Target, a ParE-like toxin domain-containing protein from Vibrionaceae: MGKHLSIKIGNLPRTFKKSLSGMPPEIAKKARNITQQIASGTPTGEFEAKRLTINRKVLSFKIGSRYRMLMAETPNGIEPWMCCSHEDYNKIYMRISTS

Starting nanobody, numbered sequentially along the chain: DVQLVESGGGLVQPGGSLRLSCAASGFTSSWESVGWFRQAPGKEREFIGAIVWPGGIKFYAISEKGRFTISRDNSKNTLYLQMNSLRPEDTAVYYCAKSDDPPSDDPSDVDYWGQGTLVTVSS

A model of the two together, with the target as the first chain:
Amino acid sequence: MGKHLSIKIGNLPRTFKKSLSGMPPEIAKKARNITQQIASGTPTGEFEAKRLTINRKVLSFKIGSRYRMLMAETPNGIEPWMCCSHEDYNKIYMRISTS
Amino acid sequence: DVQLVESGGGLVQPGGSLRLSCAASGFTSSWESVGWFRQAPGKEREFIGAIVWPGGIKFYAISEKGRFTISRDNSKNTLYLQMNSLRPEDTAVYYCAKSDDPPSDDPSDVDYWGQGTLVTVSS
């Protein structure tokens, strides 16, 4: 996975930033750092990104032991979606559907 | 300019089906989240589901997965909500919504609203 972010770091989605404000500060910092490195060209595979089985356009990143970050793959690149706890991730997974 | 115009609302009997349409204009080719909310009398606007564009990822409220289906016809710039097995509790004004962000349950994250279309489920 060598995809760049489809948006500038300074213009991260409002909803992604809001999800980070609900996280412990160290988790939010790690999520932003991974996002910045991907924007700089680091392949997503270096962070052990996994594609969701239910929709392979969604990438999941483990952030610490109890948190996940999701990004959406688009033709223009990838976009940060949200950061959430592992418990919330299970609920979110059930809400995603195939196109 | 983004414009969203809903249609297809009306009176339907319990157990029935209805398809709502949202005619959309002014969309860009950048990231888009388009979908549906509803507002029952005396309640706050409630997320139903959205399509993430580009890429076509669908994201639904847990309670609505299975009965309601969202789709988009790019050739017509039209968003649809197919509602099946309707109940009196589904009576609400249904709103088409667009955001420049990924989908969220929070109505305050919506950038553009349609005018709404009333659905009444009653015998």

All structures and effects on binding here are computational predictions, not measurements.

## Trial 1: position 31

Changing the binder's tryptophan 31 to arginine is computed to be neutral, so the starting design remains the incumbent. In CDR1, the indole ring rests against target Ala72, Thr74 and Glu79, whereas arginine only grazes target Asn11 and Pro13. Binder Lys58 gains packing against target Ser97. The ring's contacts appear dispensable in this background.

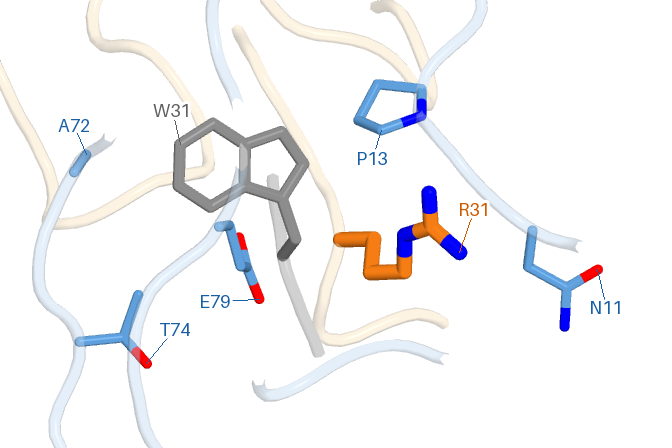
Tryptophan 31 (gray) to arginine (orange), with target Asn11, Pro13, Ala72, Thr74 and Glu79 in blue. In every panel, a dashed line is a polar contact in that particular model; the text follows the consensus of the predictions, so the two can differ.

## Trial 2: positions 58 and 101

Together, lysine 58 to threonine and aspartate 101 to glutamate are computed to be strongly unfavorable. In the incumbent, Lys58 shares a backbone hydrogen bond with target Ser97, while Asp101 lies against target Pro13, Arg14 and Thr15 and forms a salt bridge to the arginine. The variant cannot be placed reliably, and neither replacement can be blamed alone.

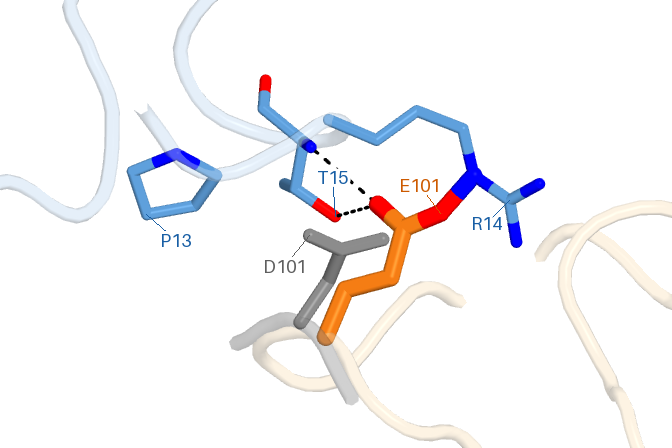
Aspartate 101 to glutamate, beside target Pro13, Arg14 and Thr15.

## Trial 3: position 101

Aspartate 101 to glutamine is computed to be highly unfavorable. The binder's CDR3 aspartate engages both the side chain and the backbone of target Arg14. Glutamine is longer and uncharged, and either difference could upset that fit, but there is no dependable complex to inspect.

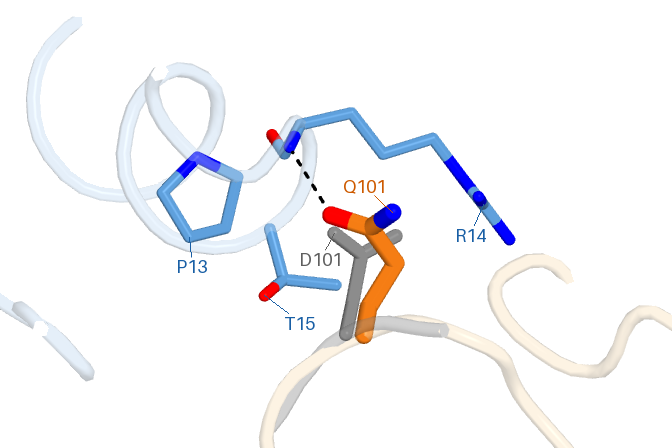
Aspartate 101 to glutamine, with target Pro13, Arg14 and Thr15.

## Trial 4: position 105

The replacement of aspartate 105 to glutamine is computed to be very unfavorable. Binder Asp105 forms a salt bridge with Arg95 on a target helix, and the variant has no convincing binding mode. This charge pair probably helps anchor CDR3 in a way that a neutral amide cannot.

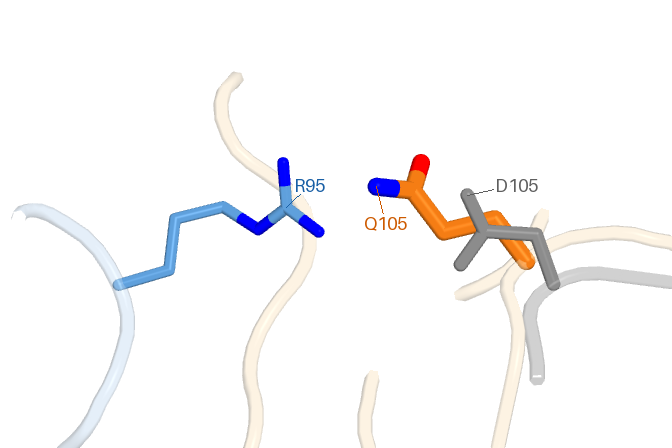
Aspartate 105 to glutamine, next to target Arg95.

## Trial 5: position 99

Serine 99 to phenylalanine is computed to be strongly unfavorable. The binder's serine only brushes target Arg14, so lost contact hardly explains why the variant's placement becomes uncertain. A bulky ring at the base of CDR3 may disturb the shape of the loop.

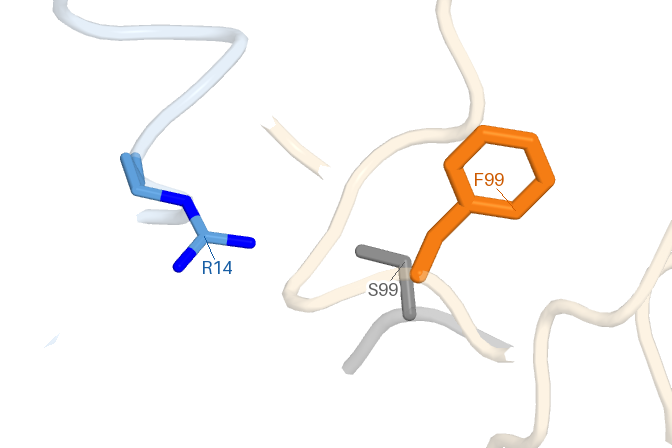
Serine 99 to phenylalanine, overlaid on the earlier design's pose near target Arg14.

## Trial 6: position 104

Changing serine 104 to tyrosine is computed to be unfavorable by a wide margin. Binder Ser104 makes only marginal contact with target Thr15, and the variant yields no trustworthy complex. The serine sits between binder Pro103 and Asp105, which both engage the target, so tyrosine might displace these neighbors.

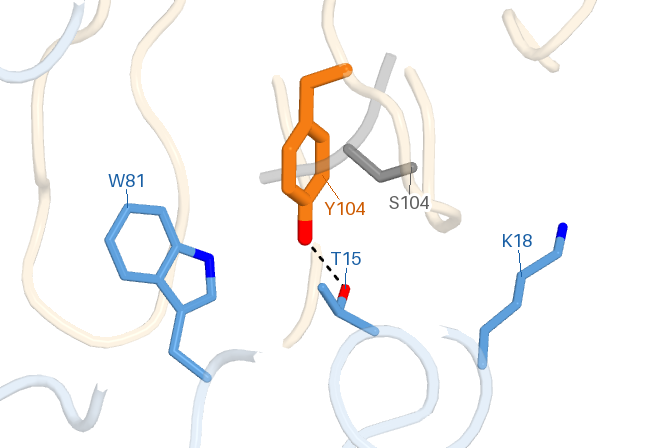
Serine 104 to tyrosine, with target Thr15, Lys18 and Trp81.

## Trial 7: positions 99 and 102

Serine 99 to proline, combined with proline 102 to alanine, is computed to be highly unfavorable. Binder Pro102 rests on target Pro13 and Trp81, while binder Ser99 scarcely reaches the target. Adding one proline and removing another could reshape CDR3, though the variant's position is unresolved and the two effects cannot be separated.

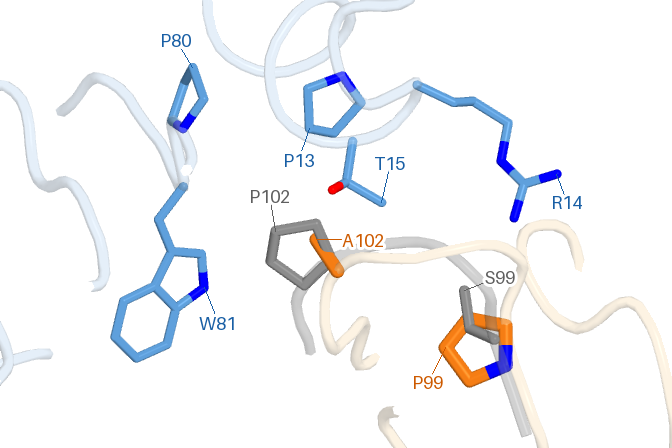
Serine 99 to proline and proline 102 to alanine, overlaid on the earlier pose near target Pro13, Arg14 and Trp81.

## Trial 8: position 57

Isoleucine 57 to asparagine is computed to be strongly unfavorable. In CDR2, the isoleucine nestles against target Lys57, Val58 and Trp81, and no reliable complex emerges without it. A polar amide is probably a poor partner for this largely nonpolar surface, since burying it costs hydrogen bonds to water.

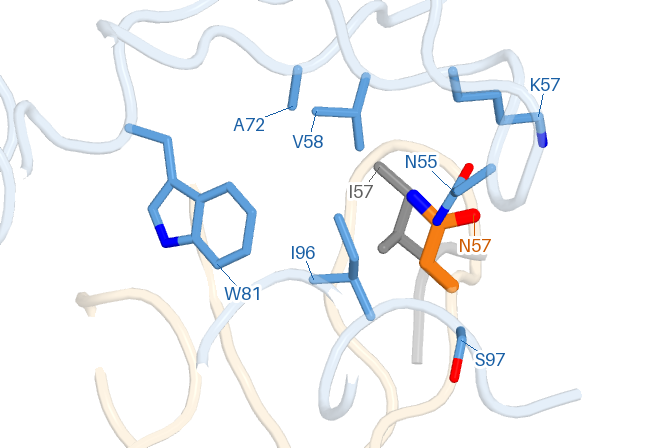
Isoleucine 57 to asparagine, among target residues including Lys57, Val58 and Trp81.

## Trial 9: positions 59 and 104

The pairing of phenylalanine 59 to tyrosine with serine 104 to glycine is computed to be very unfavorable. Binder Phe59 fits among target Trp81, Ile92, Arg95 and Ile96, and binder Ser104 skims target Thr15. A hydroxyl may be hard to bury at 59, or glycine may loosen CDR3. The variant's placement is too doubtful to distinguish these ideas.

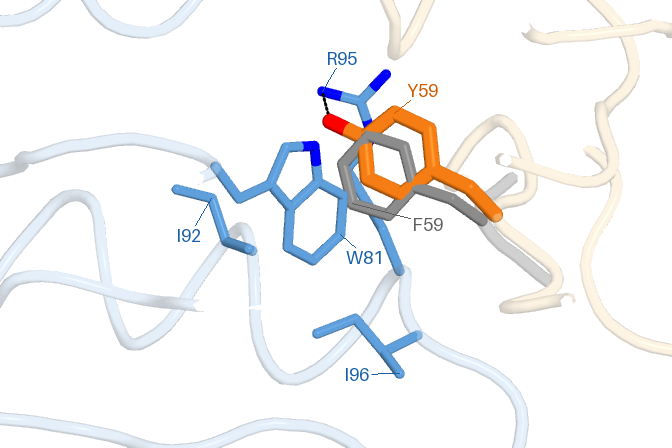
Phenylalanine 59 to tyrosine, with target Trp81, Ile92, Arg95 and Ile96.

## Trial 10: positions 31 and 109

Tryptophan 31 to glutamine plus aspartate 109 to lysine is computed to be highly unfavorable, leaving no credible pose. Binder Asp109 contacts target Arg14 and Thr15 and forms a salt bridge with target Lys18, so lysine would face like charges. Because binder Trp31 was replaceable in trial 1, the charge reversal is the likelier cause, although it is not tested alone.

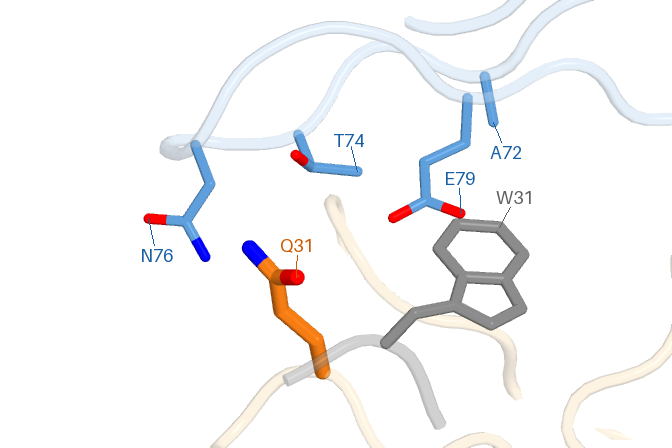
Tryptophan 31 to glutamine, overlaid on the earlier pose beside target Ala72, Thr74, Asn76 and Glu79.

## Trial 11: position 54

Proline 54 to serine is computed to be strongly favorable, and the variant becomes the incumbent. Proline lies against target Pro75, whereas serine only skims target Thr74 and Pro75. Elsewhere, the backbone of binder Gly56 gains a hydrogen bond to target Asn55, and binder Ser108 gains one to target Lys18. Binder Gly55 loses its backbone bond to target Lys57, and binder Phe59 leaves target Ile92. Since serine itself touches so little, removing proline's backbone constraint may be what lets CDR2 settle better.

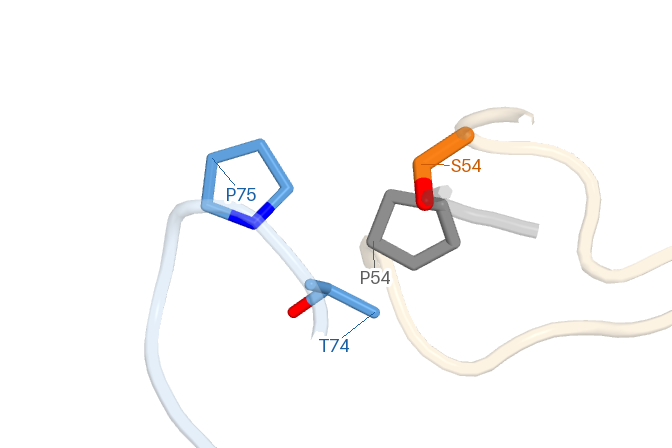
Proline 54 to serine, beside target Thr74 and Pro75.

## Trial 12: position 106

Against the new incumbent, aspartate 106 to threonine is computed to be very unfavorable. A salt bridge to target Lys18 gives way to a glancing contact. The lost charge need not be the cause, because threonine also branches close to the backbone and may distort this part of CDR3.

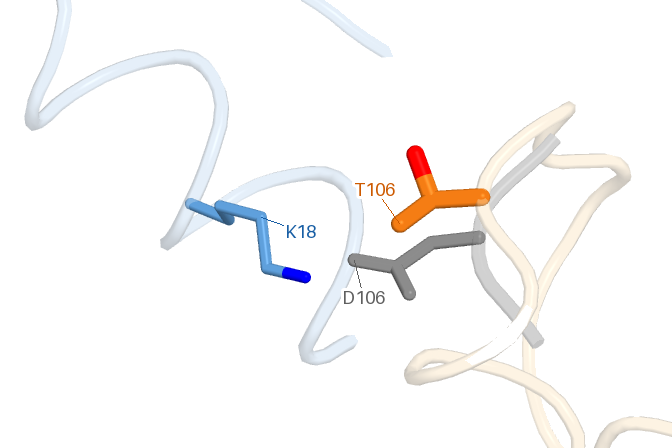
Aspartate 106 to threonine, near target Lys18.

## Trial 13: positions 31 and 99

Tryptophan 31 to histidine and serine 99 to tryptophan are jointly computed to be strongly unfavorable. In this incumbent, Trp31 hydrogen-bonds to target Ser6 and also touches target Ala72, Thr74, Ile78 and Glu79. Histidine retains only a faint contact with that glutamate. Binder position 99 loses a hydrogen bond to target Arg14, and binder Ile62 and Lys65 let go of target Met94, although binder Pro102 gains a backbone bond to target Thr15. Bulk at 99 is a plausible cause, as in trial 5, but is not isolated here.

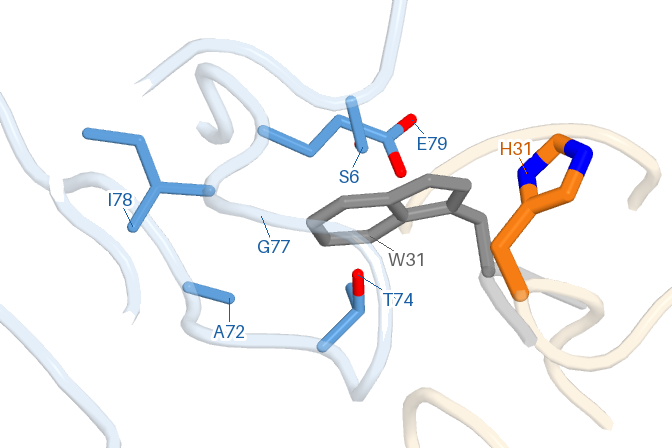
Tryptophan 31 to histidine, with target residues including Ser6, Ala72, Thr74, Ile78 and Glu79.

## Trial 14: position 58

On its own, lysine 58 to threonine is computed to be favorable, and it joins Ser54 in the incumbent. Threonine keeps the backbone pairing with target Ser97 and adds another backbone hydrogen bond to that residue, while binder Phe59 regains target Ile92. Threonine's preference for an extended backbone may steady this stretch. The result in trial 2 could therefore reflect the accompanying replacement or the earlier background.

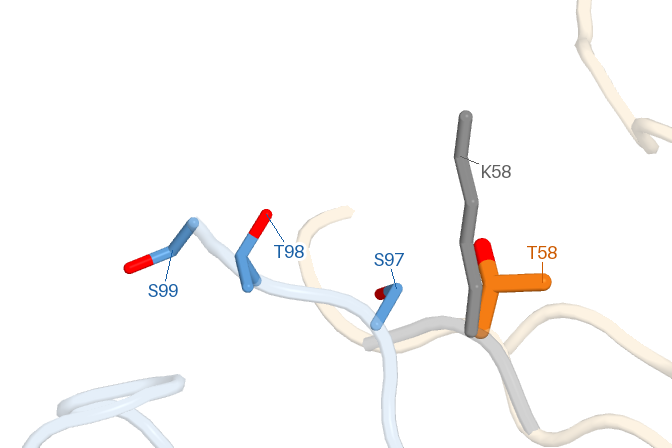
Lysine 58 to threonine, alongside target Ser97, Thr98 and Ser99.

## Trial 15: positions 56 and 101

Glycine 56 to aspartate with aspartate 101 to glutamate is computed to be neutral, and neither is kept. Binder Asp56 preserves the backbone bond to target Asn55 and leans on target Lys57. Binder Glu101 retains the salt bridge to target Arg14 and adds hydrogen bonds to target Thr15. The extra contacts bring no net benefit, but the longer acid appears tolerable in this setting.

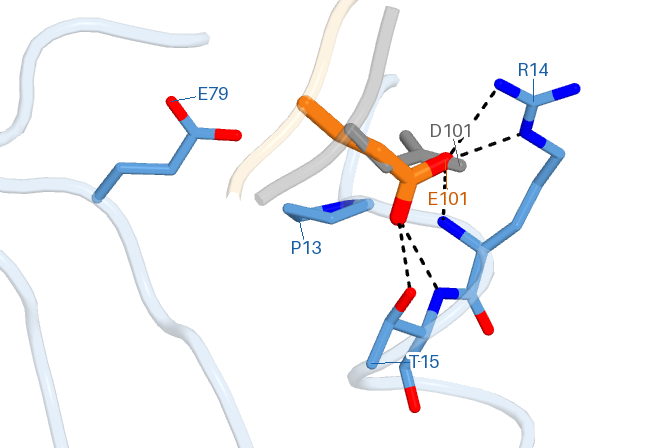
Aspartate 101 to glutamate, with target Pro13, Arg14, Thr15 and Glu79.

## Trial 16: positions 52 and 100

Valine 52 to phenylalanine with aspartate 100 to asparagine is computed to be favorable, and both are carried forward. Valine hardly reaches target Thr74, whereas the phenyl ring lies against target Ala72 and Trp81. Binder position 100 goes from grazing target Arg14 to having no consistent contact. Binder Asp101 and Asp109 gain packing on target Thr15, while some other CDR3 contacts lapse, including the bond from binder Ser108 to target Lys18. Better coverage of the nonpolar patch is an attractive explanation, but neither replacement is tested separately.

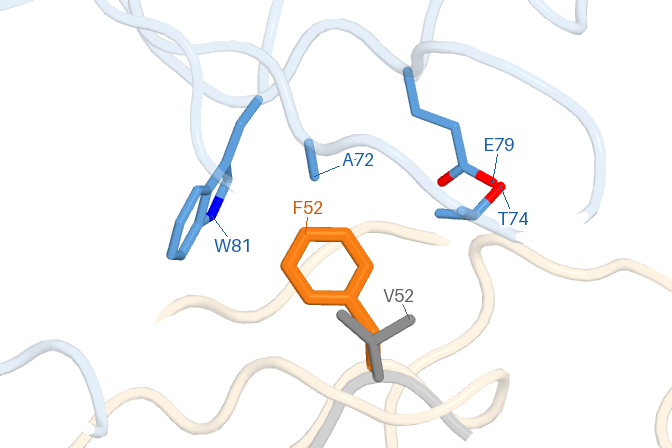
Valine 52 to phenylalanine, with target Ala72, Thr74, Glu79 and Trp81.

## Trial 17: position 106

Aspartate 106 to asparagine is computed to make little difference, and the incumbent stands. The salt bridge to target Lys18 disappears with no lasting contact in its place, so it seems dispensable here. Asparagine preserves aspartate's shape and threonine does not, which suggests that geometry matters more than charge, although trial 12 used a different incumbent.

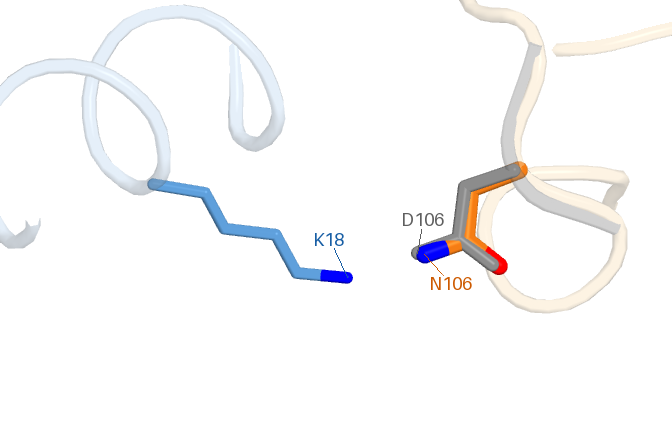
Aspartate 106 to asparagine, near target Lys18.

## Trial 18: positions 59 and 102

Combining phenylalanine 59 to tyrosine and proline 102 to serine is computed to be unfavorable. Tyrosine keeps the ring's packing partners and adds a hydrogen bond to target Arg95. Serine stays against target Trp81 and gains a backbone bond to target Thr15, but loses target Pro13. The new polar contacts may not repay the cost of burying a hydroxyl or giving up proline's rigidity, and either replacement could be responsible.

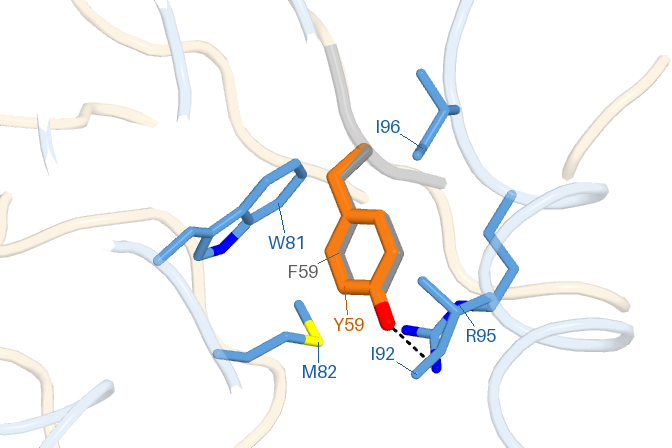
Phenylalanine 59 to tyrosine, among target Trp81, Met82, Ile92, Arg95 and Ile96.

## Trial 19: position 54

Serine 54 to aspartate is computed to be neutral, so serine stays. In this incumbent it rests on target Pro75, while aspartate only brushes target Pro75 and Asn76. This tolerance fits the idea that the gain in trial 11 comes mainly from removing proline.

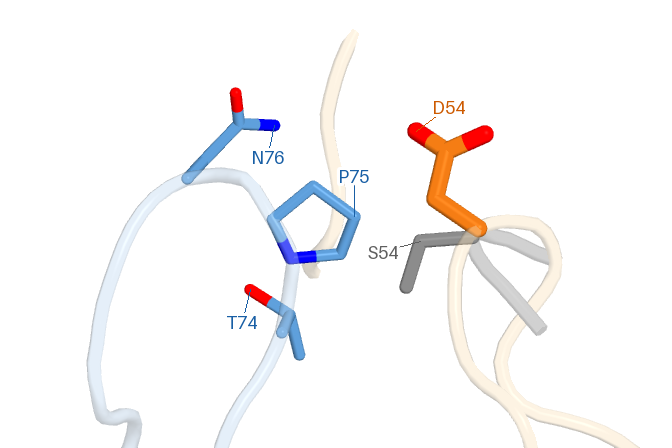
Serine 54 to aspartate, beside target Thr74, Pro75 and Asn76.

## The resulting design

The best design carries valine 52 to phenylalanine, proline 54 to serine, lysine 58 to threonine and aspartate 100 to asparagine. Relative to the start, this set is computed to be strongly favorable, and the interface is predicted with confidence.

Its sequence: DVQLVESGGGLVQPGGSLRLSCAASGFTSSWESVGWFRQAPGKEREFIGAIFWSGGITFYAISEKGRFTISRDNSKNTLYLQMNSLRPEDTAVYYCAKSNDPPSDDPSDVDYWGQGTLVTVSS

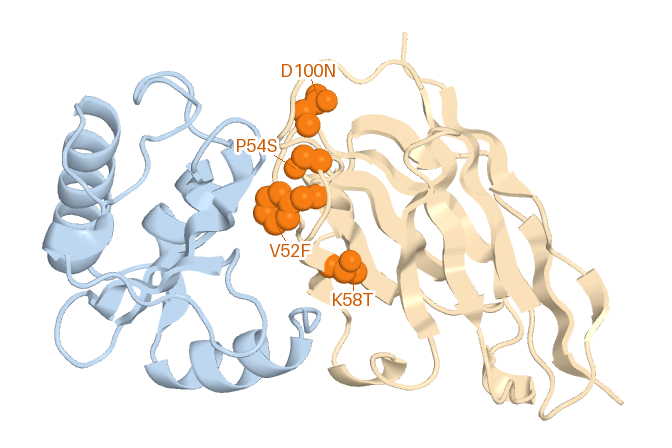
The whole complex, with the target in pale blue, the binder in pale orange and side chains that differ from the start as orange spheres.

## What this target wants

The predictions favor nonpolar coverage of target Trp81 and its neighbors, supplied by binder Phe52, Ile57, Phe59, Pro102 and Pro103. Alongside this patch, binder Thr58 and Tyr60 pair through their backbones with target Ser97 and Arg95, supported by binder framework residues Ile62 and Lys65.

They also favor an acidic CDR3 facing the target's basic residues. Binder Asp101 and Asp111 meet target Arg14, binder Asp105 meets target Arg95, and binder Asp109 meets target Lys18. Binder position 106 accepts aspartate or asparagine, position 54 accepts serine or aspartate, and positions 99 and 104 fare best as serine.

In the binder, the predictions argue against proline at 54, asparagine at 57, glutamine at 101 or 105, threonine at 106, and large rings at 99 or 104. Tyrosine at 59, loss of proline at 102 and lysine at 109 also look best avoided, although that evidence comes only from paired replacements.